# Mutating a minibinder against a DUF6362 domain-containing protein

The target was a DUF6362 domain-containing protein from Alphaproteobacteria.

Target sequence: MTNTPYTPDLVKARLVEAADTLRRLPSARIRAKLTAWPDVVQSAATAYGYEAAQTRPAAPSPEAISRMDETLGWLFWVENDGRRLLWARALGVPWRRLEDIDGRSHVTLKKLHDRLLGDIAQRLAGLPAAMH

Starting binder sequence: DKILKFINDAIDKIIEVLENDPKFKEAVEEFKEEVKKSDDPVKTLKELQRLGFYIFMELGDKEVGDEVLDIVQESLKEVAEELKKEAKENQ

Here is the predicted structure of the unmutated complex.
Amino acid sequence: MTNTPYTPDLVKARLVEAADTLRRLPSARIRAKLTAWPDVVQSAATAYGYEAAQTRPAAPSPEAISRMDETLGWLFWVENDGRRLLWARALGVPWRRLEDIDGRSHVTLKKLHDRLLGDIAQRLAGLPAAMH
Amino acid sequence: DKILKFINDAIDKIIEVLENDPKFKEAVEEFKEEVKKSDDPVKTLKELQRLGFYIFMELGDKEVGDEVLDIVQESLKEVAEELKKEAKENQ
């Protein structure tokens, strides 16, 4: 019948979903982070306050957790520097803020970001159906 | 068995990385108590993978986050290689 091809847009959507799911996942380790982590890390992540006002805690479904785990596995296919960029964009960090953190221009970062999404999509399209 | 050894070694290395960083020392003490209660090192390593992504992605601590995720990736490679060897020997 029809197949949904793995596209950079699909990869991007899955990363956004995974970022949302991870933030909702309550655990002692995440809660301990809120009480013990240093201010310098907190200020870098929240300096513009974008993410805090929109999040309402609700436990993610088991299906969302499973999809998150799969998507996190995809990130191991890219270099470590690329993982950070992809994830920051999945969280909605504006390009302007990423320039400040990274030091490279928005054009350079966007080109890298789009290439990495394409790399993941190409890898997924080349994988056979689960055979084991 | 070698697979459990690879997983437990990764867990120990990650805990050591976190203990040696003042930013994470208190949080890791709570995690170590959960590890002592758990009989499931596969589940523990999966939770450490999620923590590594959290440190790297949410906190922006590239150095610690990269180190944690690299330890996980190396352990998964060792496990995959050992599983291939065991399948071949059992034929």

All structures and binding outcomes here were predicted by computer, and none was measured.

## Step 1: glutamate 30 to lysine, glutamine 49 to isoleucine, glutamate 58 to valine

This variant was predicted to perform worse against the target than the starting binder, which remained the working design. Neither could be placed reliably on the target, so no contacts explained the effect of these mutations in binder helices 2 and 3.

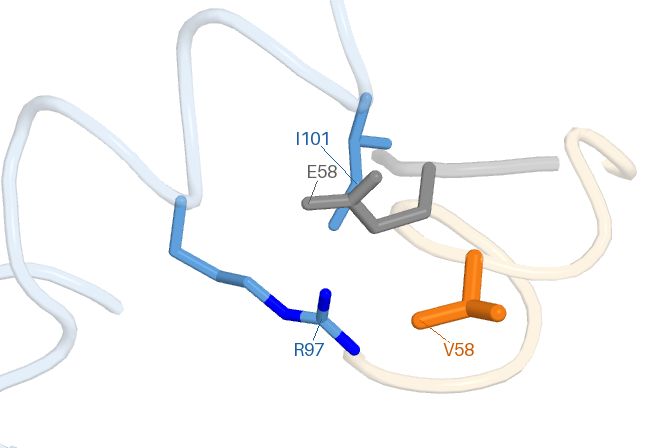
Glutamate 58 to valine near target Arg97 and Ile101, with the old binder overlaid on the new pose (old side chain gray, new one orange, target residues blue). The close-ups each come from a single predicted structure, whose polar contacts are dashed; a bond that most other predictions lack is treated as absent in the text.

## Step 2: glutamate 47 to isoleucine, phenylalanine 53 to glutamine, aspartate 70 to glutamate

This variant was expected to bind more weakly than the working design and was dropped. The mutations lay in binder helices 3 and 4, but with the binding arrangement uncertain before and after, the cause remained unknown.

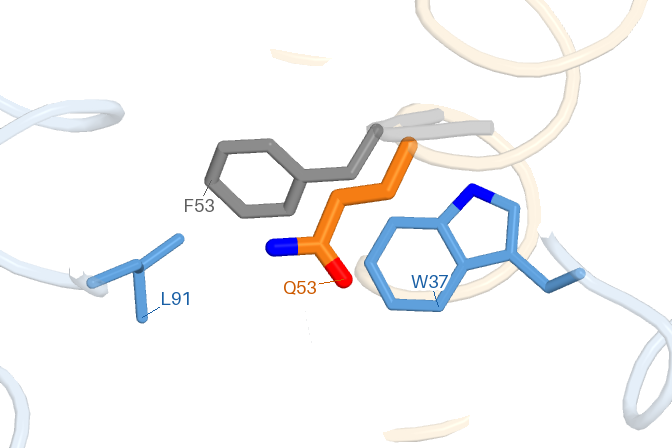
Phenylalanine 53 to glutamine near target Trp37 and Leu91, with the old binder overlaid on the new pose.

## Step 3: leucine 59 to isoleucine

Changing leucine 59 to isoleucine favored predicted binding, and the mutation was kept. The binder now had a defined pose, although its Ile59, in the loop after helix 3, made no consistent target contact. Isoleucine branches closer to the backbone than leucine and may have acted by shaping the loop.

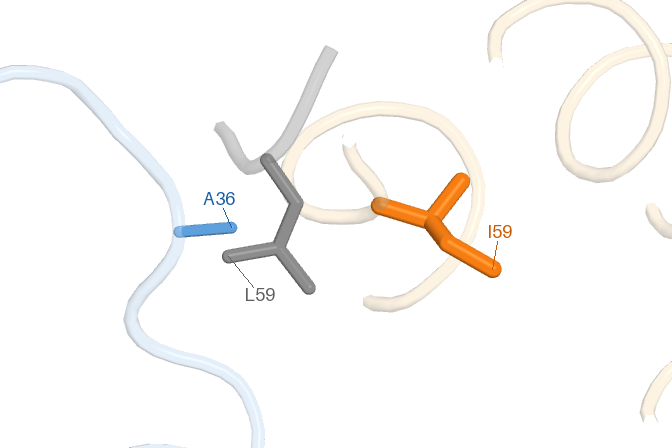
Leucine 59 to isoleucine near target Ala36, with the old binder overlaid on the new pose.

## Step 4: glycine 65 to phenylalanine

Glycine 65 was changed to phenylalanine. The binder's modelled grip loosened greatly, and glycine stayed. In binder helix 4, Gly65 had only grazed target Arg84; with phenylalanine, no reliable complex emerged. There may have been too little room for a ring.

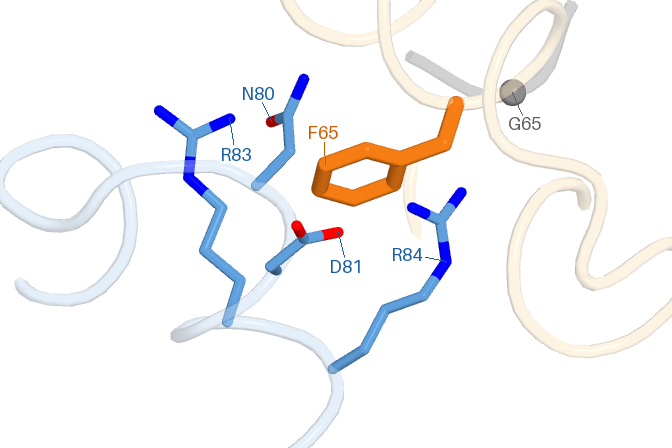
Glycine 65 to phenylalanine, overlaid on the earlier pose, near target Asn80, Asp81, Arg83 and Arg84.

## Step 5: glutamine 49 to valine, arginine 50 to asparagine, glutamate 58 to valine, glycine 60 to isoleucine

With these mutations, predicted association deteriorated sharply, and none was kept. In binder helix 3, Gln49 had hydrogen-bonded to the backbone of target Asp69 and rested against target Leu72 and Phe76. Binder Arg50 had lain against target Leu22 and Met68 and formed a salt bridge with Asp69. Binder Glu58 had only brushed the target, and Gly60 had no lasting contact. The variant had no dependable pose. Losing the salt bridge was one plausible cause, but no mutation was isolated.

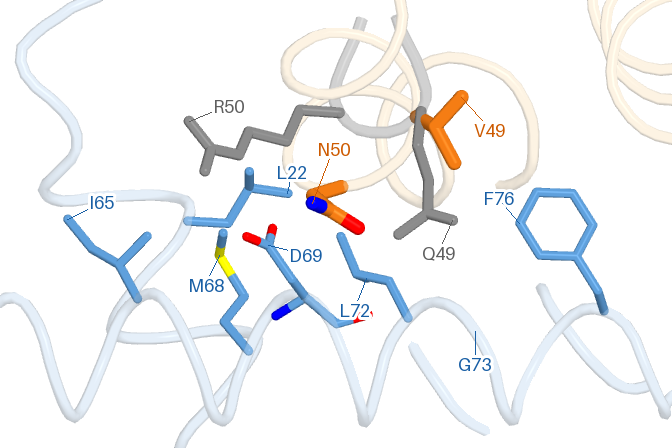
Arginine 50 to asparagine and glutamine 49 to valine, overlaid on the earlier pose, near target Leu22, Met68, Asp69, Leu72 and Phe76.

## Step 6: leucine 76 to glutamate

In the predictions, leucine 76 to glutamate performed about on par with the working design and was not adopted. Both side chains reached from binder helix 4 to target Phe76, suggesting that this contact tolerated a polar tip.

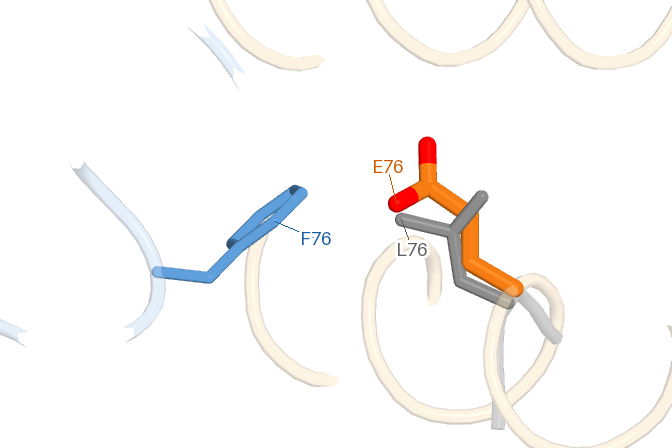
Leucine 76 to glutamate beside target Phe76.

## Step 7: glutamate 26 to arginine

The glutamate 26 to arginine variant was expected to bind about as tightly as the working design, which stayed unchanged. Binder Glu26, in helix 2, had formed a salt bridge with target Lys33. Arginine found no regular partner, while binder Glu30 came to rest against that lysine. Either the bridge mattered little or the new contact compensated.

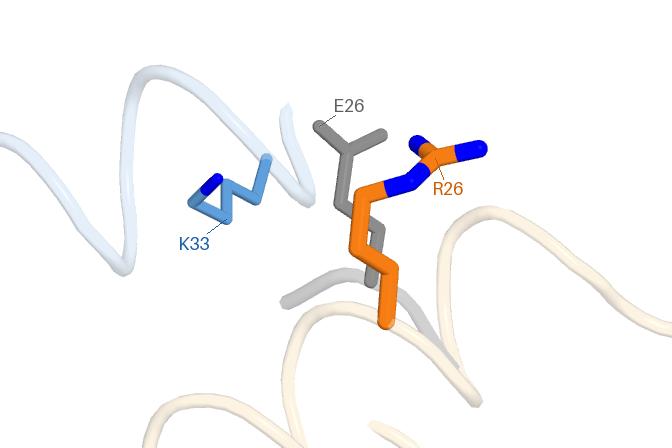
Glutamate 26 to arginine near target Lys33.

## Step 8: tyrosine 54 to lysine

Tyrosine 54 to lysine, in binder helix 3, favored computed binding and entered the working design. Tyrosine had leaned on target Arg31, whereas lysine lay against target Leu22. Lysine's charge sits at the end of a flexible hydrocarbon chain, which may have suited that nonpolar neighbor.

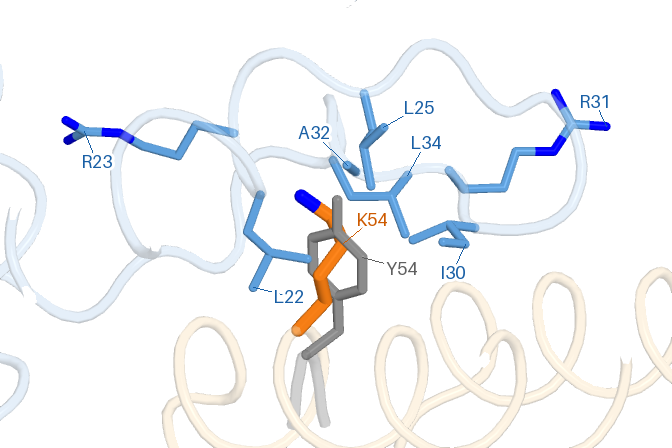
Tyrosine 54 to lysine near target Leu22, Ile30 and Arg31.

## Step 9: methionine 57 to glutamate

Methionine 57 was changed to glutamate. The predicted grip became far looser, and the variant was set aside. Binder Met57, in helix 3, had packed against target Trp87, and the variant could no longer be positioned reliably. In this sequence background, trading a nonpolar contact for a charge appeared costly.

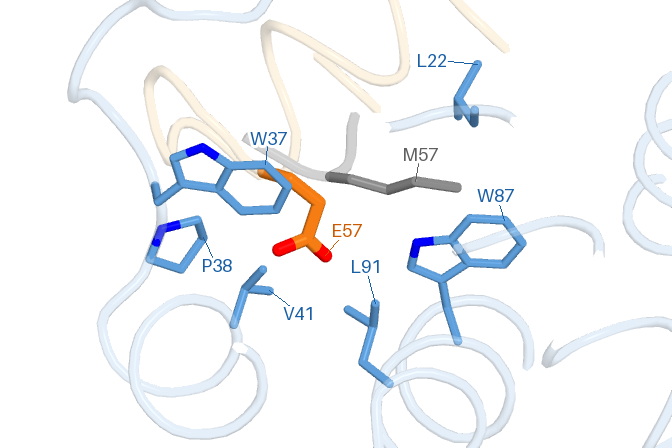
Methionine 57 to glutamate, overlaid on the earlier pose, near target Trp37, Trp87 and Leu91.

## Step 10: lysine 43 to glutamate, glutamate 58 to lysine, valine 64 to isoleucine

With these mutations, modelled association deteriorated greatly, so the working design stood. Binder Lys43 and Val64 had made no consistent target contact. Binder Glu58, at the end of helix 3, had rested against target Trp37, their backbones hydrogen-bonded. The variant lacked a trustworthy pose. The charge reversal at position 58 was a natural suspect, though this step could not separate the mutations.

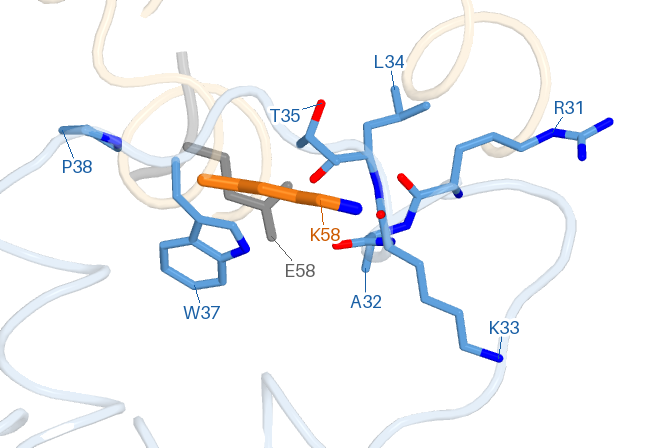
Glutamate 58 to lysine, overlaid on the earlier pose, near target Arg31, Lys33, Leu34 and Trp37.

## Step 11: glutamine 49 to valine, methionine 57 to glutamate, leucine 76 to histidine

This variant was predicted to perform far better than the working design and replaced it. Binder Val49 gave up glutamine's hydrogen bond but kept contact with target Leu72 and Phe76, suitable partners for a nonpolar side chain. Binder His76 still touched target Phe76, and binder Glu57 met target Leu91 where methionine had met Trp87.

The binder's Phe53 and Phe56 now both reached target Trp87, and its Asp70 gained a salt bridge with target Arg83. Binder Phe56 left target Asn80, and binder Leu69 left target Phe76.

Glu57 alone had fared badly in step 9, so its effect apparently depended on the accompanying mutations. The new aromatic packing may have explained the gain, but the credit belonged to the combination.

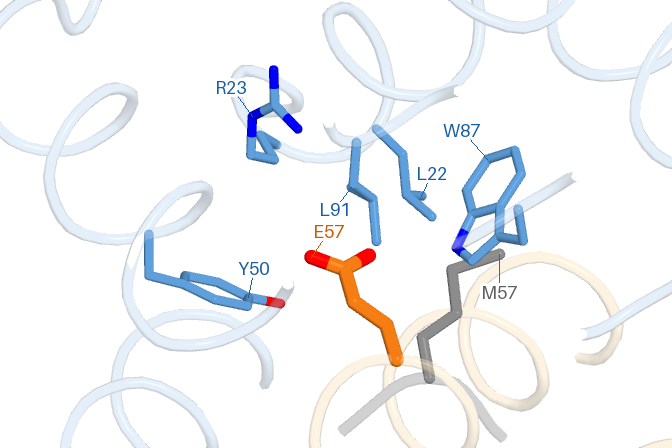
Methionine 57 to glutamate near target Leu22, Arg23, Trp87 and Leu91.

## Step 12: leucine 51 to glutamate, phenylalanine 56 to tryptophan, leucine 69 to alanine

This variant was expected to bind far more weakly and was discarded. Binder Leu51 had contacted target Ile30, binder Phe56 had lain against target Arg84 and Trp87, and binder Leu69 had touched target Arg83. No credible pose remained. The added charge, the larger ring or the shortened side chain could each have disrupted packing.

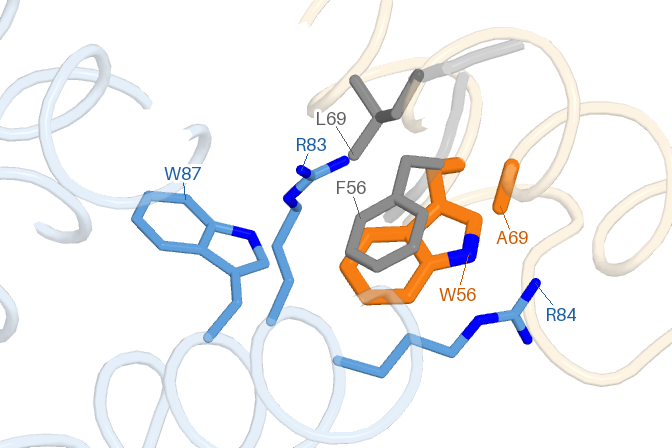
Phenylalanine 56 to tryptophan and leucine 69 to alanine near target Arg83, Arg84 and Trp87.

## Step 13: glutamate 19 to lysine, threonine 44 to asparagine, aspartate 70 to asparagine, glutamine 73 to lysine

Together these mutations favored predicted binding, and all were carried forward. Binder positions 19 and 44 had no stable target contact before or after. In helix 4, binder Asn70 kept a hydrogen bond to target Asn80 and replaced the salt bridge to Arg83 with a hydrogen bond. Binder Lys73, like glutamine, touched target Phe76 and bonded to its backbone, but lost a hydrogen bond to target Arg83 and placed a like charge beside it.

Those local changes did not readily explain the gain. Contacts elsewhere may have contributed: binder Glu34 formed a salt bridge with target Arg29, and binder Val72 reached target Phe76.

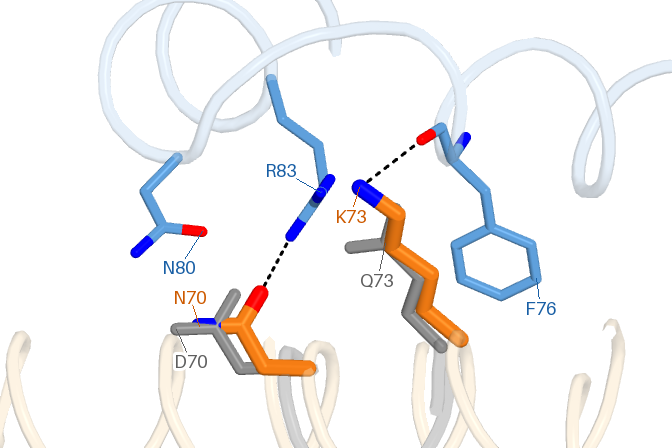
Glutamine 73 to lysine and aspartate 70 to asparagine near target Phe76, Asn80 and Arg83.

## Step 14: glutamate 58 to lysine

Glutamate 58 was changed to lysine, this time alone. The computed grip loosened sharply, and glutamate was retained. Binder Glu58 had by now only skimmed target Leu34; lysine made no lasting contact, and the binder shifted. So faint a contact could hardly explain the loss, which suggested a longer-range role for the negative charge.

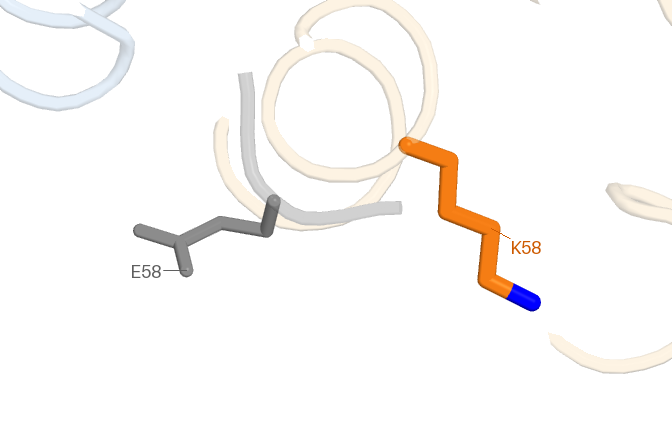
Glutamate 58 to lysine, with the old binder overlaid on the new pose and no target residue near enough to draw.

## Step 15: alanine 10 to glycine, valine 42 to isoleucine, phenylalanine 56 to valine

With these mutations, predicted association fell steeply, and the variant was rejected. Binder Val56 lacked the ring's contacts with target Arg84 and Trp87. Hydrogen bonds from binder Asn70 to target Arg83 and from binder Lys73 to the target Phe76 backbone also disappeared. Binder positions 10 and 42 had no regular target contact, making the missing ring the likeliest cause, although glycine could also have destabilized helix 1.

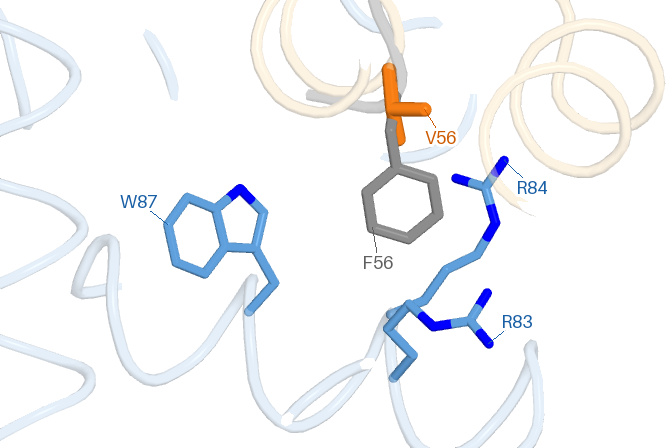
Phenylalanine 56 to valine near target Arg83, Arg84 and Trp87.

## Step 16: glutamate 58 to phenylalanine

Glutamate 58 to phenylalanine performed far worse than the working design in the predictions and was not kept. The ring settled against target Val41 in place of glutamate's light touch on Leu34, the pose moved, and binder Phe24 met target Trp37. The new nonpolar contacts may have come at the expense of a better overall arrangement.

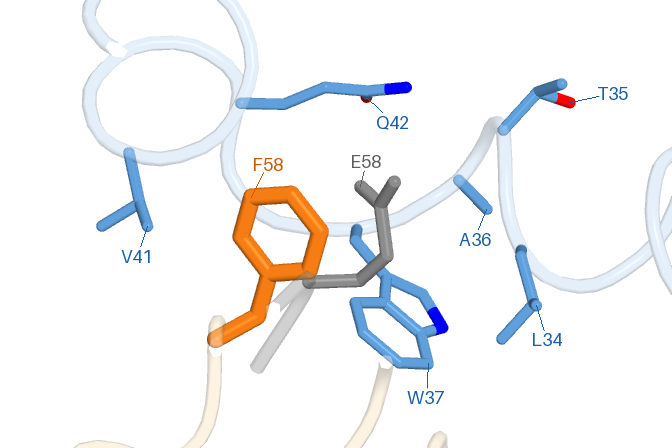
Glutamate 58 to phenylalanine near target Leu34, Trp37 and Val41.

## Step 17: arginine 50 to valine, glutamate 57 to glutamine, asparagine 70 to aspartate

This variant was expected to bind much more weakly and was dropped. Binder Val50 touched target Leu22 and Leu25 but lost arginine's contact with Met68 and salt bridge to Asp69. Binder Gln57 stayed against target Leu91 and hydrogen-bonded to target Trp87, which lost its contact with binder Phe53. Binder Asp70 regained the salt bridge to target Arg83. The losses at binder positions 50 and 53 plausibly outweighed these gains, though no single mutation could be blamed.

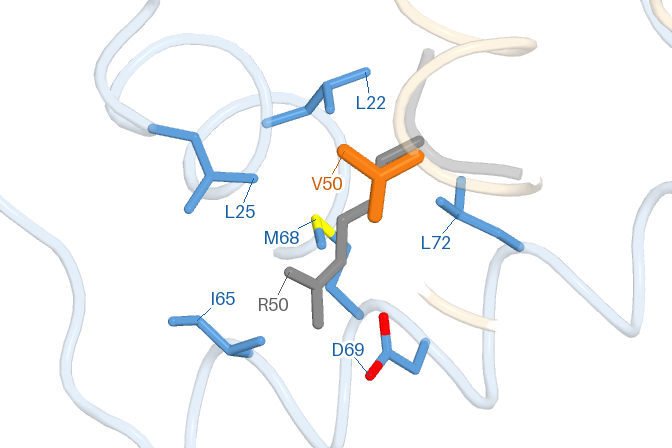
Arginine 50 to valine near target Leu22, Leu25, Met68 and Asp69.

## The resulting design

The best design was the one from step 13, predicted to bind far better than the starting binder through a confidently modelled interface. Its new residues were Lys19, Asn44, Val49, Lys54, Glu57, Ile59, Asn70, Lys73 and His76.

Final binder sequence: DKILKFINDAIDKIIEVLKNDPKFKEAVEEFKEEVKKSDDPVKNLKELVRLGFKIFEEIGDKEVGDEVLNIVKESHKEVAEELKKEAKENQ

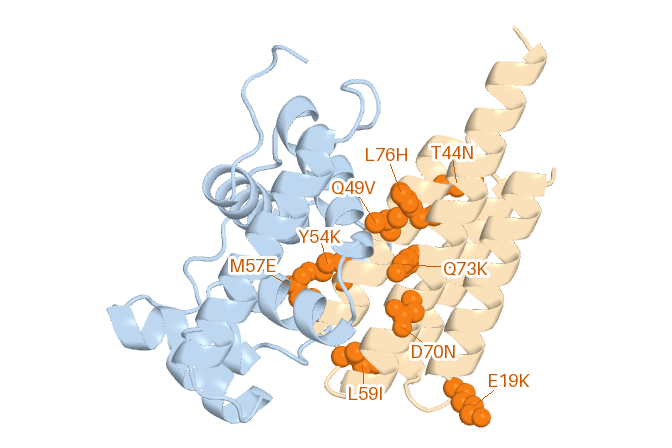
The final complex, with the target pale blue, the binder pale orange and the side chains that differ from the start as orange spheres.

## What the predictions favored for this target

The predictions favored a nonpolar center carried by binder helices 3 and 4. The binder's Val49 and Phe53 covered target Leu72 and Phe76, its aromatic Phe53 and Phe56 met target Trp87, and its Val72, Lys73 and His76 gathered around target Phe76.

Around that center, they favored long, positive side chains at binder positions 50 and 54, both against target Leu22, with Arg50 also pairing with target Asp69. Acidic binder residues Glu34 and Asp66 paired with target Arg29 and Arg84, respectively, while polar binder Asn70 hydrogen-bonded to target Asn80 and Arg83. Binder Glu58 and Ile59 were preferred despite little direct contact.

The clearest things to avoid in the binder were a bulky ring at position 65, lysine or phenylalanine at 58, and Glu57 introduced alone, since it was favored only alongside Val49 and His76. Every variant replacing Arg50 or Phe56 was also predicted to bind far worse, although each carried other mutations.